Biochemist: The target is a peptidoglycan-binding protein from an unclassified Streptomyces.

Target sequence: MLSVGSRGPDVVDLQQRLQGIGLYTGAADGYFDVSLQTALRRYQTARNIPQEDGAYGPLTRVVLTAETG

Starting antibody Fv, numbered sequentially along each chain: VH: QVQLVESGGGVVQPGRSLRLSCAASGFTLSKYFMHWVRQAPGKGLEWVAVIYSGIDFKYYTDSVKGRFTISRDNSKNTLYLQMNTLRAEDTAVYYCARRMKRKGRLYSHAMDVWGKGTTVTVSS VL: DIQMTQSPSSLSASVGDRVTITCRASQSVFKLLNWYQQKPGKAPKLLIYAASSLQSGVPSRFSGSGSGTDFTLTISSLQPEDFATYYCQQEFYYPLTFGGGTKVEIK

All structures and outcomes here are computed predictions, and real binding may differ.

The first trial pairs H:Leu106Lys in the heavy chain with L:Phe92Trp in the light chain. What happens?

Structural biologist: H:Leu106 only grazes target Gly20, while L:Phe92 rests against target Leu23, Tyr43 and Ala46 and hydrogen-bonds through its backbone to Arg47. The predicted effect is strongly negative. No reliable binding pose emerges, so neither substitution can be singled out.

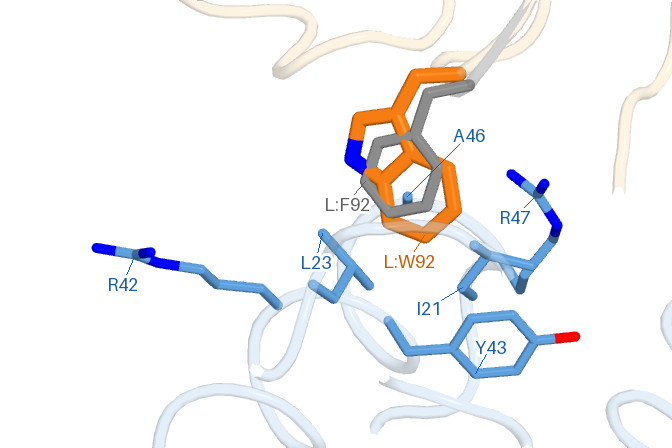
L:Phe92Trp, with the old side chain gray, the new one orange, and target Ile21, Leu23, Arg42, Tyr43, Ala46 and Arg47 blue. Only one of the repeated predictions is pictured each time, with dashes for its possible hydrogen bonds; the description keeps to bonds found in a majority of the models.

Biochemist: What about L:Tyr94Thr on the starting design?

Structural biologist: The tyrosine lies against target Arg47. Replacing it is predicted to impair binding. Threonine makes a backbone hydrogen bond with target Ala46 but gives up the Arg47 packing, and L:Phe92 loses target Tyr43. A broad ring probably covers arginine better.

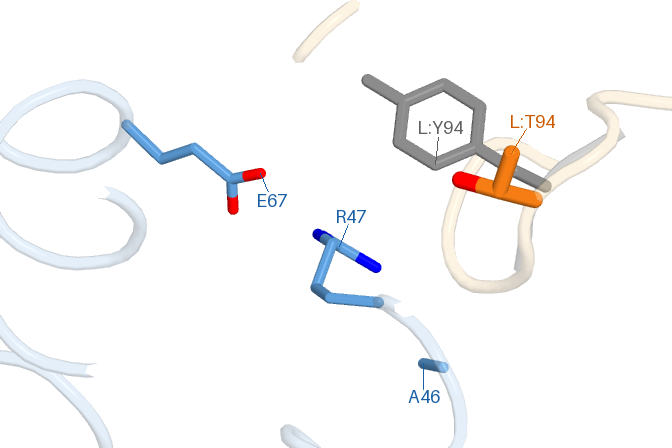
L:Tyr94Thr beside target Ala46, Arg47 and Glu67.

Biochemist: And H:Phe57Arg, in CDR-H2?

Structural biologist: The phenylalanine contacts Leu59 and Val63 on a target helix. This substitution is predicted to improve binding, and the variant becomes the current lead. Arginine loses Leu59 but keeps Val63 and hydrogen-bonds to the backbone of target Arg47. Its long stem and polar tip seem to let it do both jobs.

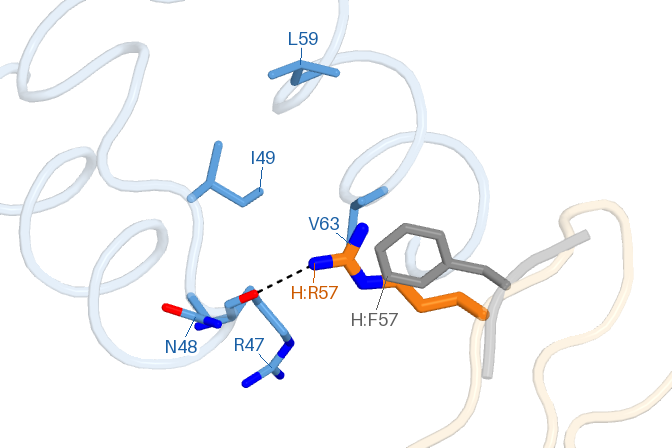
H:Phe57Arg among target Arg47, Asn48, Ile49, Leu59 and Val63.

Biochemist: How does H:Tyr52Phe compare with that lead?

Structural biologist: The tyrosine both packs against and hydrogen-bonds to target Glu67. The variant is a poorer predicted binder. Phenylalanine keeps only the packing, suggesting that the hydroxyl matters, even though H:His109 picks up a hydrogen bond to the same glutamate.

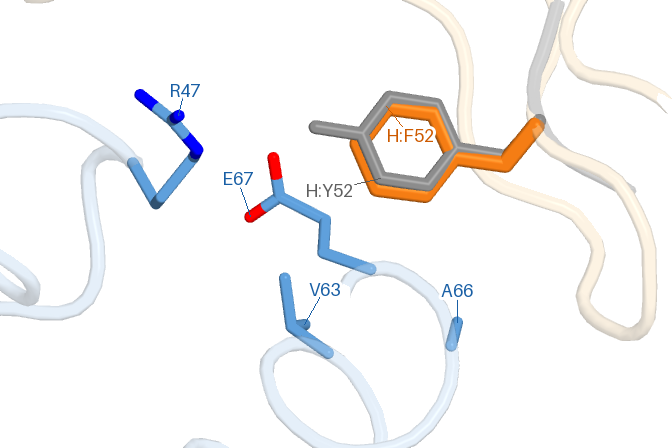
H:Tyr52Phe near target Arg47, Val63, Ala66 and Glu67.

Biochemist: What does H:Tyr107His do in CDR-H3?

Structural biologist: This tyrosine sits against target Gly20 and Thr68, with a backbone-to-backbone hydrogen bond to Gly20. The predicted effect is negative. Histidine retains all those contacts, so they don't explain the result.

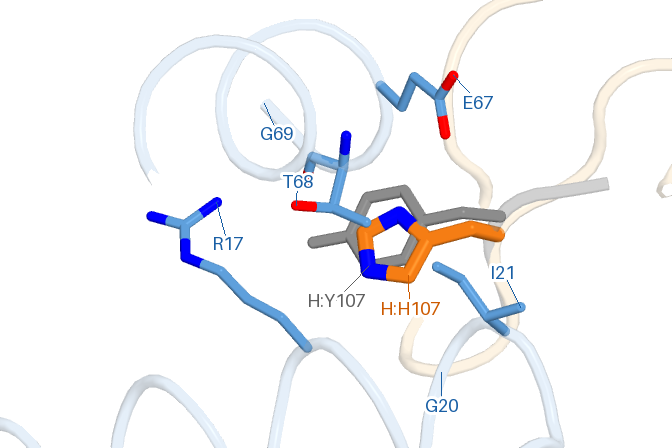
H:Tyr107His with target Gly20, Ile21, Thr68 and their neighbors.

Biochemist: And the charge reversal H:Arg105Asp?

Structural biologist: The arginine just brushes target Gln16 and Gly20. Aspartate is predicted to be harmful. It brushes only Gly20, while L:Leu32 gains packing with target Ile21 and L:Phe92 loses target Arg42. Such faint local contacts explain little, though longer-range electrostatics may contribute.

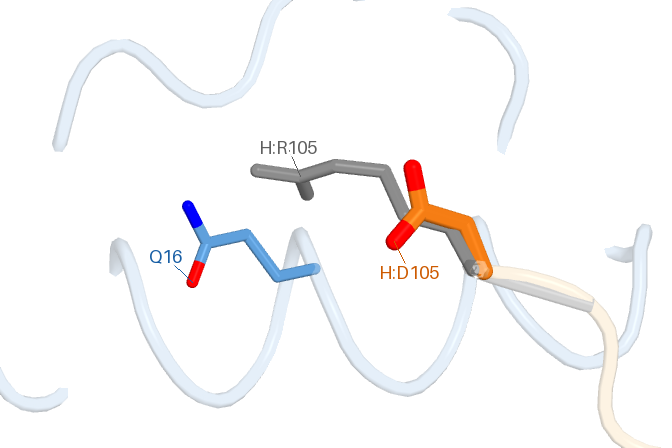
H:Arg105Asp near target Gln16.

Biochemist: What happens with L:Phe92Trp alone?

Structural biologist: In the current lead, the phenylalanine nestles among target Leu23, Arg42, Tyr43, Ala46 and Arg47, with its backbone hydrogen-bonded to Arg47. Tryptophan is predicted to impair binding severely. It loses only the Arg47 packing, a small change for so large an effect, but the bigger ring may fit this site poorly.

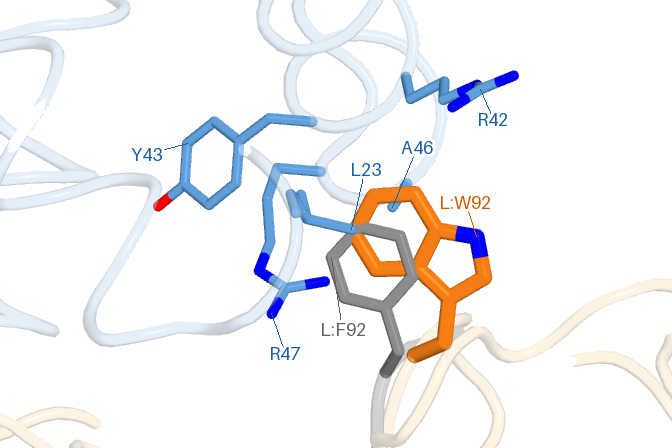
L:Phe92Trp among target Leu23, Arg42, Tyr43, Ala46 and Arg47.

Biochemist: How does H:Tyr107Glu fare?

Structural biologist: The tyrosine, again, contacts target Gly20 and Thr68. Glutamate gives a poorer predicted binder. Yet it keeps those contacts and adds packing with target Ile21 and a hydrogen bond to the Gly69 backbone, amid mixed changes elsewhere. Perhaps tyrosine's particular shape matters, since the extra contacts bring no net benefit.

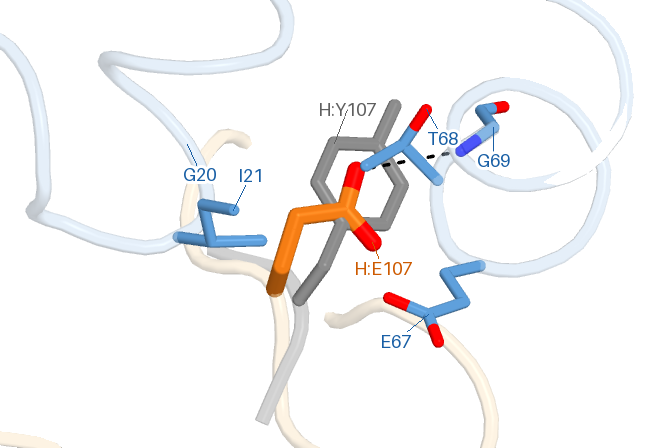
H:Tyr107Glu beside target Gly20, Ile21, Glu67, Thr68 and Gly69.

Biochemist: What about L:Leu32Phe, in CDR-L1?

Structural biologist: The leucine scarcely reaches target Ile21 and Gly22. The predicted effect is strongly negative. Phenylalanine packs against Ile21, while L:Phe92 loses target Arg42. The ring may be too bulky here, though the contacts don't establish that.

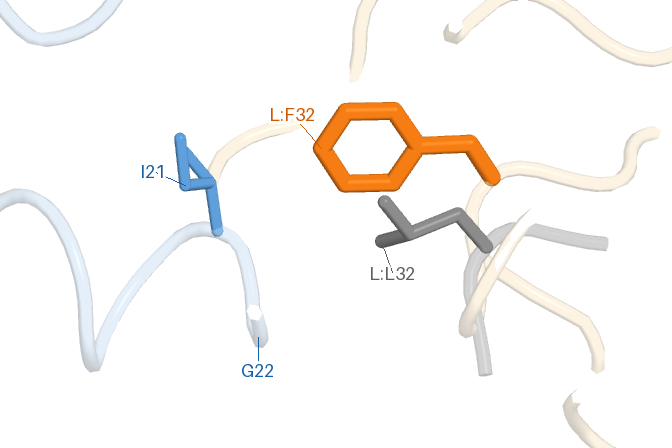
L:Leu32Phe next to target Ile21 and Gly22.

Biochemist: Suppose H:Arg57Lys comes together with L:Phe92Trp?

Structural biologist: H:Arg57 touches target Val63 and bonds to the Arg47 backbone, and L:Phe92 occupies its site between target Leu23 and Arg47. The pair is predicted to be very harmful. Lysine holds no stable contact, and tryptophan again loses the Arg47 packing. Tryptophan alone has a large predicted cost, so lysine's share is unclear.

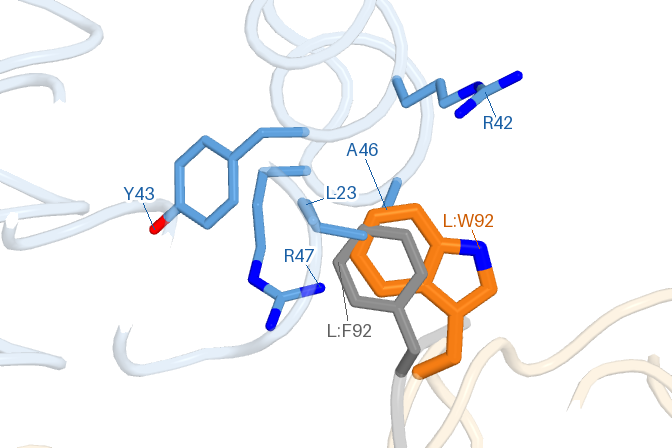
L:Phe92Trp with target Leu23, Arg42, Tyr43, Ala46 and Arg47.

Biochemist: And L:Leu32Tyr?

Structural biologist: It replaces the same leucine at the fringe of target Ile21 and Gly22. The result is a much poorer predicted binder. Tyrosine packs against Ile21 and hydrogen-bonds to the target backbone at Gly20 and Ile21, but H:Tyr107 loses its Gly20 bond and L:Phe92 its Arg42 contact. As with phenylalanine, a large ring may unsettle its neighbors.

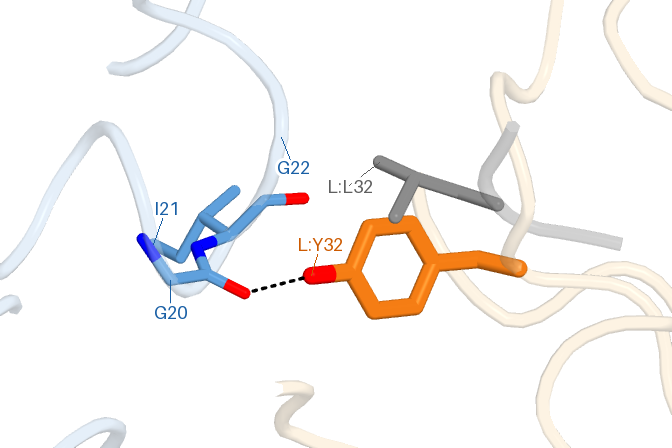
L:Leu32Tyr beside target Gly20, Ile21 and Gly22.

Biochemist: What comes of H:Arg57Tyr with H:Tyr107Trp?

Structural biologist: The arginine spans target Arg47 and Val63, and the tyrosine spans target Gly20 and Thr68. Together the substitutions are predicted to impair binding greatly. H:Tyr57 keeps the Arg47 backbone bond but loses Val63, while H:Trp107 adds target Ile21 but loses the Gly20 backbone bond. Either loss could contribute.

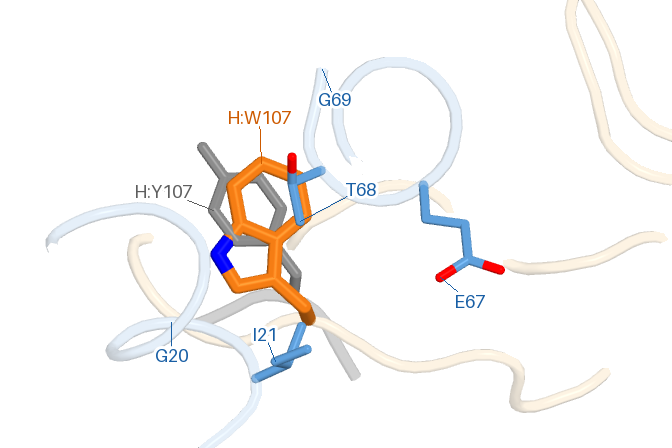
H:Tyr107Trp among target Gly20, Ile21, Glu67, Thr68 and Gly69.

Biochemist: How about H:His109Glu?

Structural biologist: The histidine leans on target Glu67. The predicted effect is strongly negative. The new glutamate puts a negative charge close to Glu67, making repulsion the likely cause. L:Phe92 also loses target Arg42.

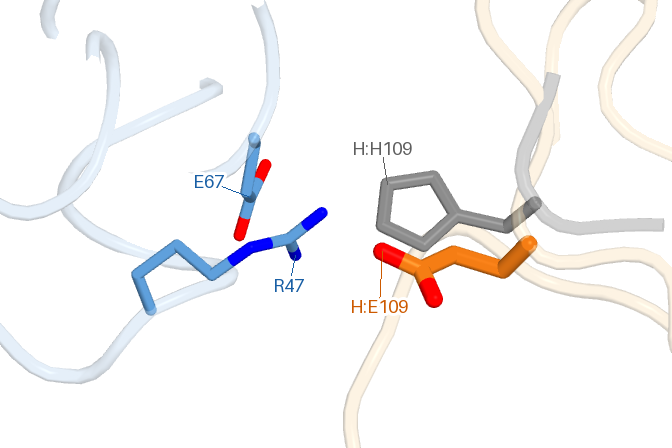
H:His109Glu near target Arg47 and Glu67.

Biochemist: What about H:Ser53Phe plus H:Arg99Lys?

Structural biologist: The serine skims target Ala66, and the arginine hydrogen-bonds to the backbone of target Glu67. This pair is predicted to be harmful. Phenylalanine still only skims Ala66, and lysine finds no lasting contact. The lost bond is a plausible cause, but the trial doesn't separate the substitutions.

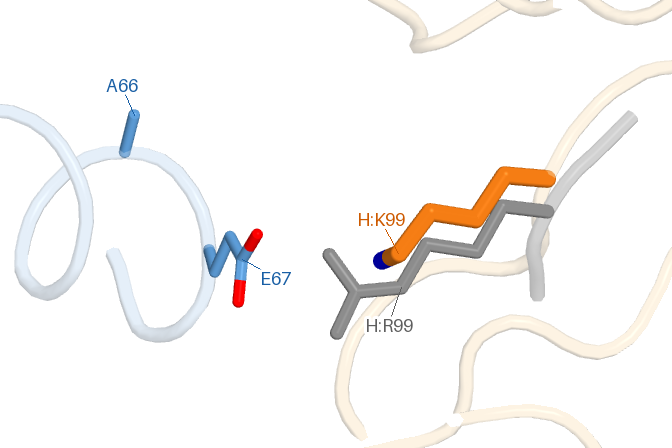
H:Arg99Lys beside target Ala66 and Glu67.

Biochemist: And L:Leu32His with L:Glu91Ser?

Structural biologist: The leucine lightly touches target Ile21 and Gly22, and the glutamate has no consistent target contact. The predicted effect is positive, so both substitutions enter the current lead. Histidine packs against Ile21 and hydrogen-bonds to its backbone, while serine makes no stable contact. A compact polar ring may suit this spot, or removing the charge may help indirectly. L:Phe92 loses target Arg42 here too, so that contact seems dispensable.

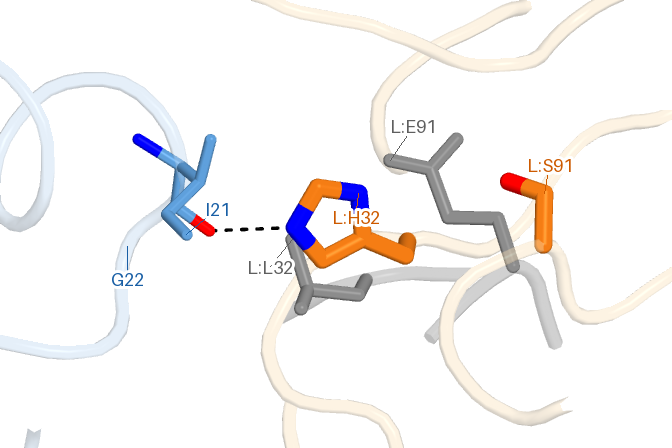
L:Leu32His and L:Glu91Ser with target Ile21 and Gly22.

Biochemist: From there, what do H:Phe33Val and L:His32Phe do?

Structural biologist: H:Phe33 covers target Ala66 and Glu67, and L:His32 has its packing and bond with target Ile21. The variant is a poorer predicted binder. Valine falls out of steady contact, and L:Phe32 keeps only the packing. Among other shifts, H:Arg99 trades its bond to the target Glu67 backbone for a salt bridge. The losses at either substituted position could be responsible.

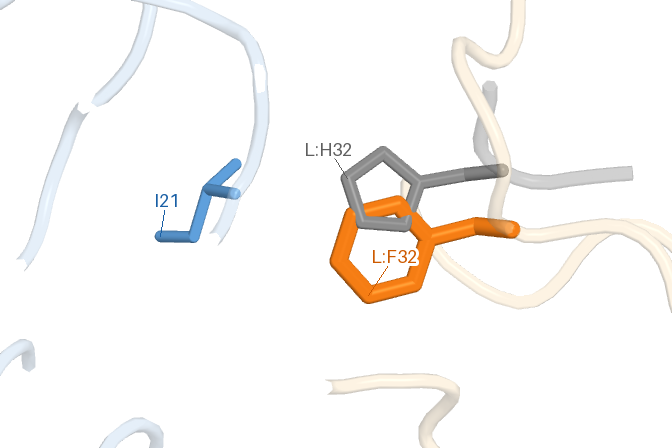
L:His32Phe next to target Ile21.

Biochemist: What happens with L:Phe30Leu and L:Tyr93Trp?

Structural biologist: The phenylalanine contacts target Leu23 and Arg42, and the tyrosine rests on target Ala46. The pair is predicted to be helpful and joins the current lead. Leucine keeps only Leu23, tryptophan stays on Ala46, and L:Phe92 gains target Ile21. The light-chain loops may settle more snugly, but neither substitution can take the credit alone.

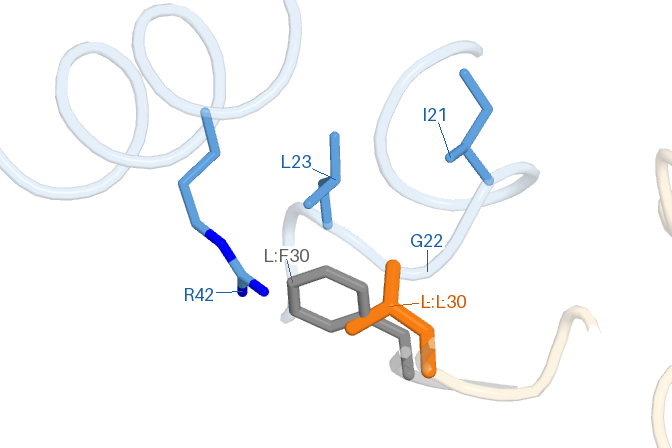
L:Phe30Leu near target Ile21, Gly22, Leu23 and Arg42.

Biochemist: Which design is best overall?

Structural biologist: That one, carrying H:Phe57Arg, L:Phe30Leu, L:Leu32His, L:Glu91Ser and L:Tyr93Trp. It is a much better predicted binder than the starting design, with a confidently modelled interface.

Final sequence: VH: QVQLVESGGGVVQPGRSLRLSCAASGFTLSKYFMHWVRQAPGKGLEWVAVIYSGIDRKYYTDSVKGRFTISRDNSKNTLYLQMNTLRAEDTAVYYCARRMKRKGRLYSHAMDVWGKGTTVTVSS VL: DIQMTQSPSSLSASVGDRVTITCRASQSVLKHLNWYQQKPGKAPKLLIYAASSLQSGVPSRFSGSGSGTDFTLTISSLQPEDFATYYCQQSFWYPLTFGGGTKVEIK

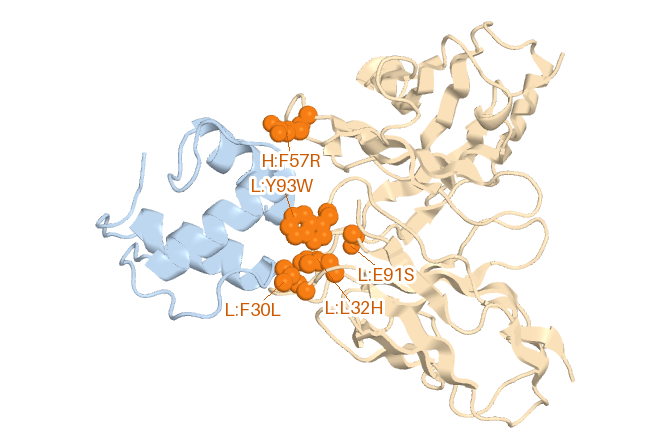
The whole final complex, with the target pale blue, the binder pale orange and side chains that differ from the start as orange spheres.

Biochemist: So what does this target want from a binder?

Structural biologist: Around target Ala66 and Glu67, the predictions favor rings and hydrogen-bond donors: H:Phe33, H:Tyr52 with its hydroxyl, H:Arg99 and H:His109. Along the same helix, H:Ile55 supplies hydrophobic packing, and H:Arg57 reaches from target Val63 to the Arg47 backbone.

At target Ala46 and Arg47, they favor aromatic cover from H:Tyr59, L:Phe92, L:Trp93 and L:Tyr94. Along target Gly20 to Leu23, they favor tyrosine at H:107, a compact polar ring at L:32 and a hydrophobic side chain at L:30, although the light-chain gains all come from paired substitutions.

They argue against acidic residues at H:105, H:107 and especially H:109, tryptophan at L:92, and phenylalanine or tyrosine at L:32. Side chains that fit and preserve the contacts around target Arg47 and Glu67 appear to matter more for predicted binding than added bulk or extra contacts.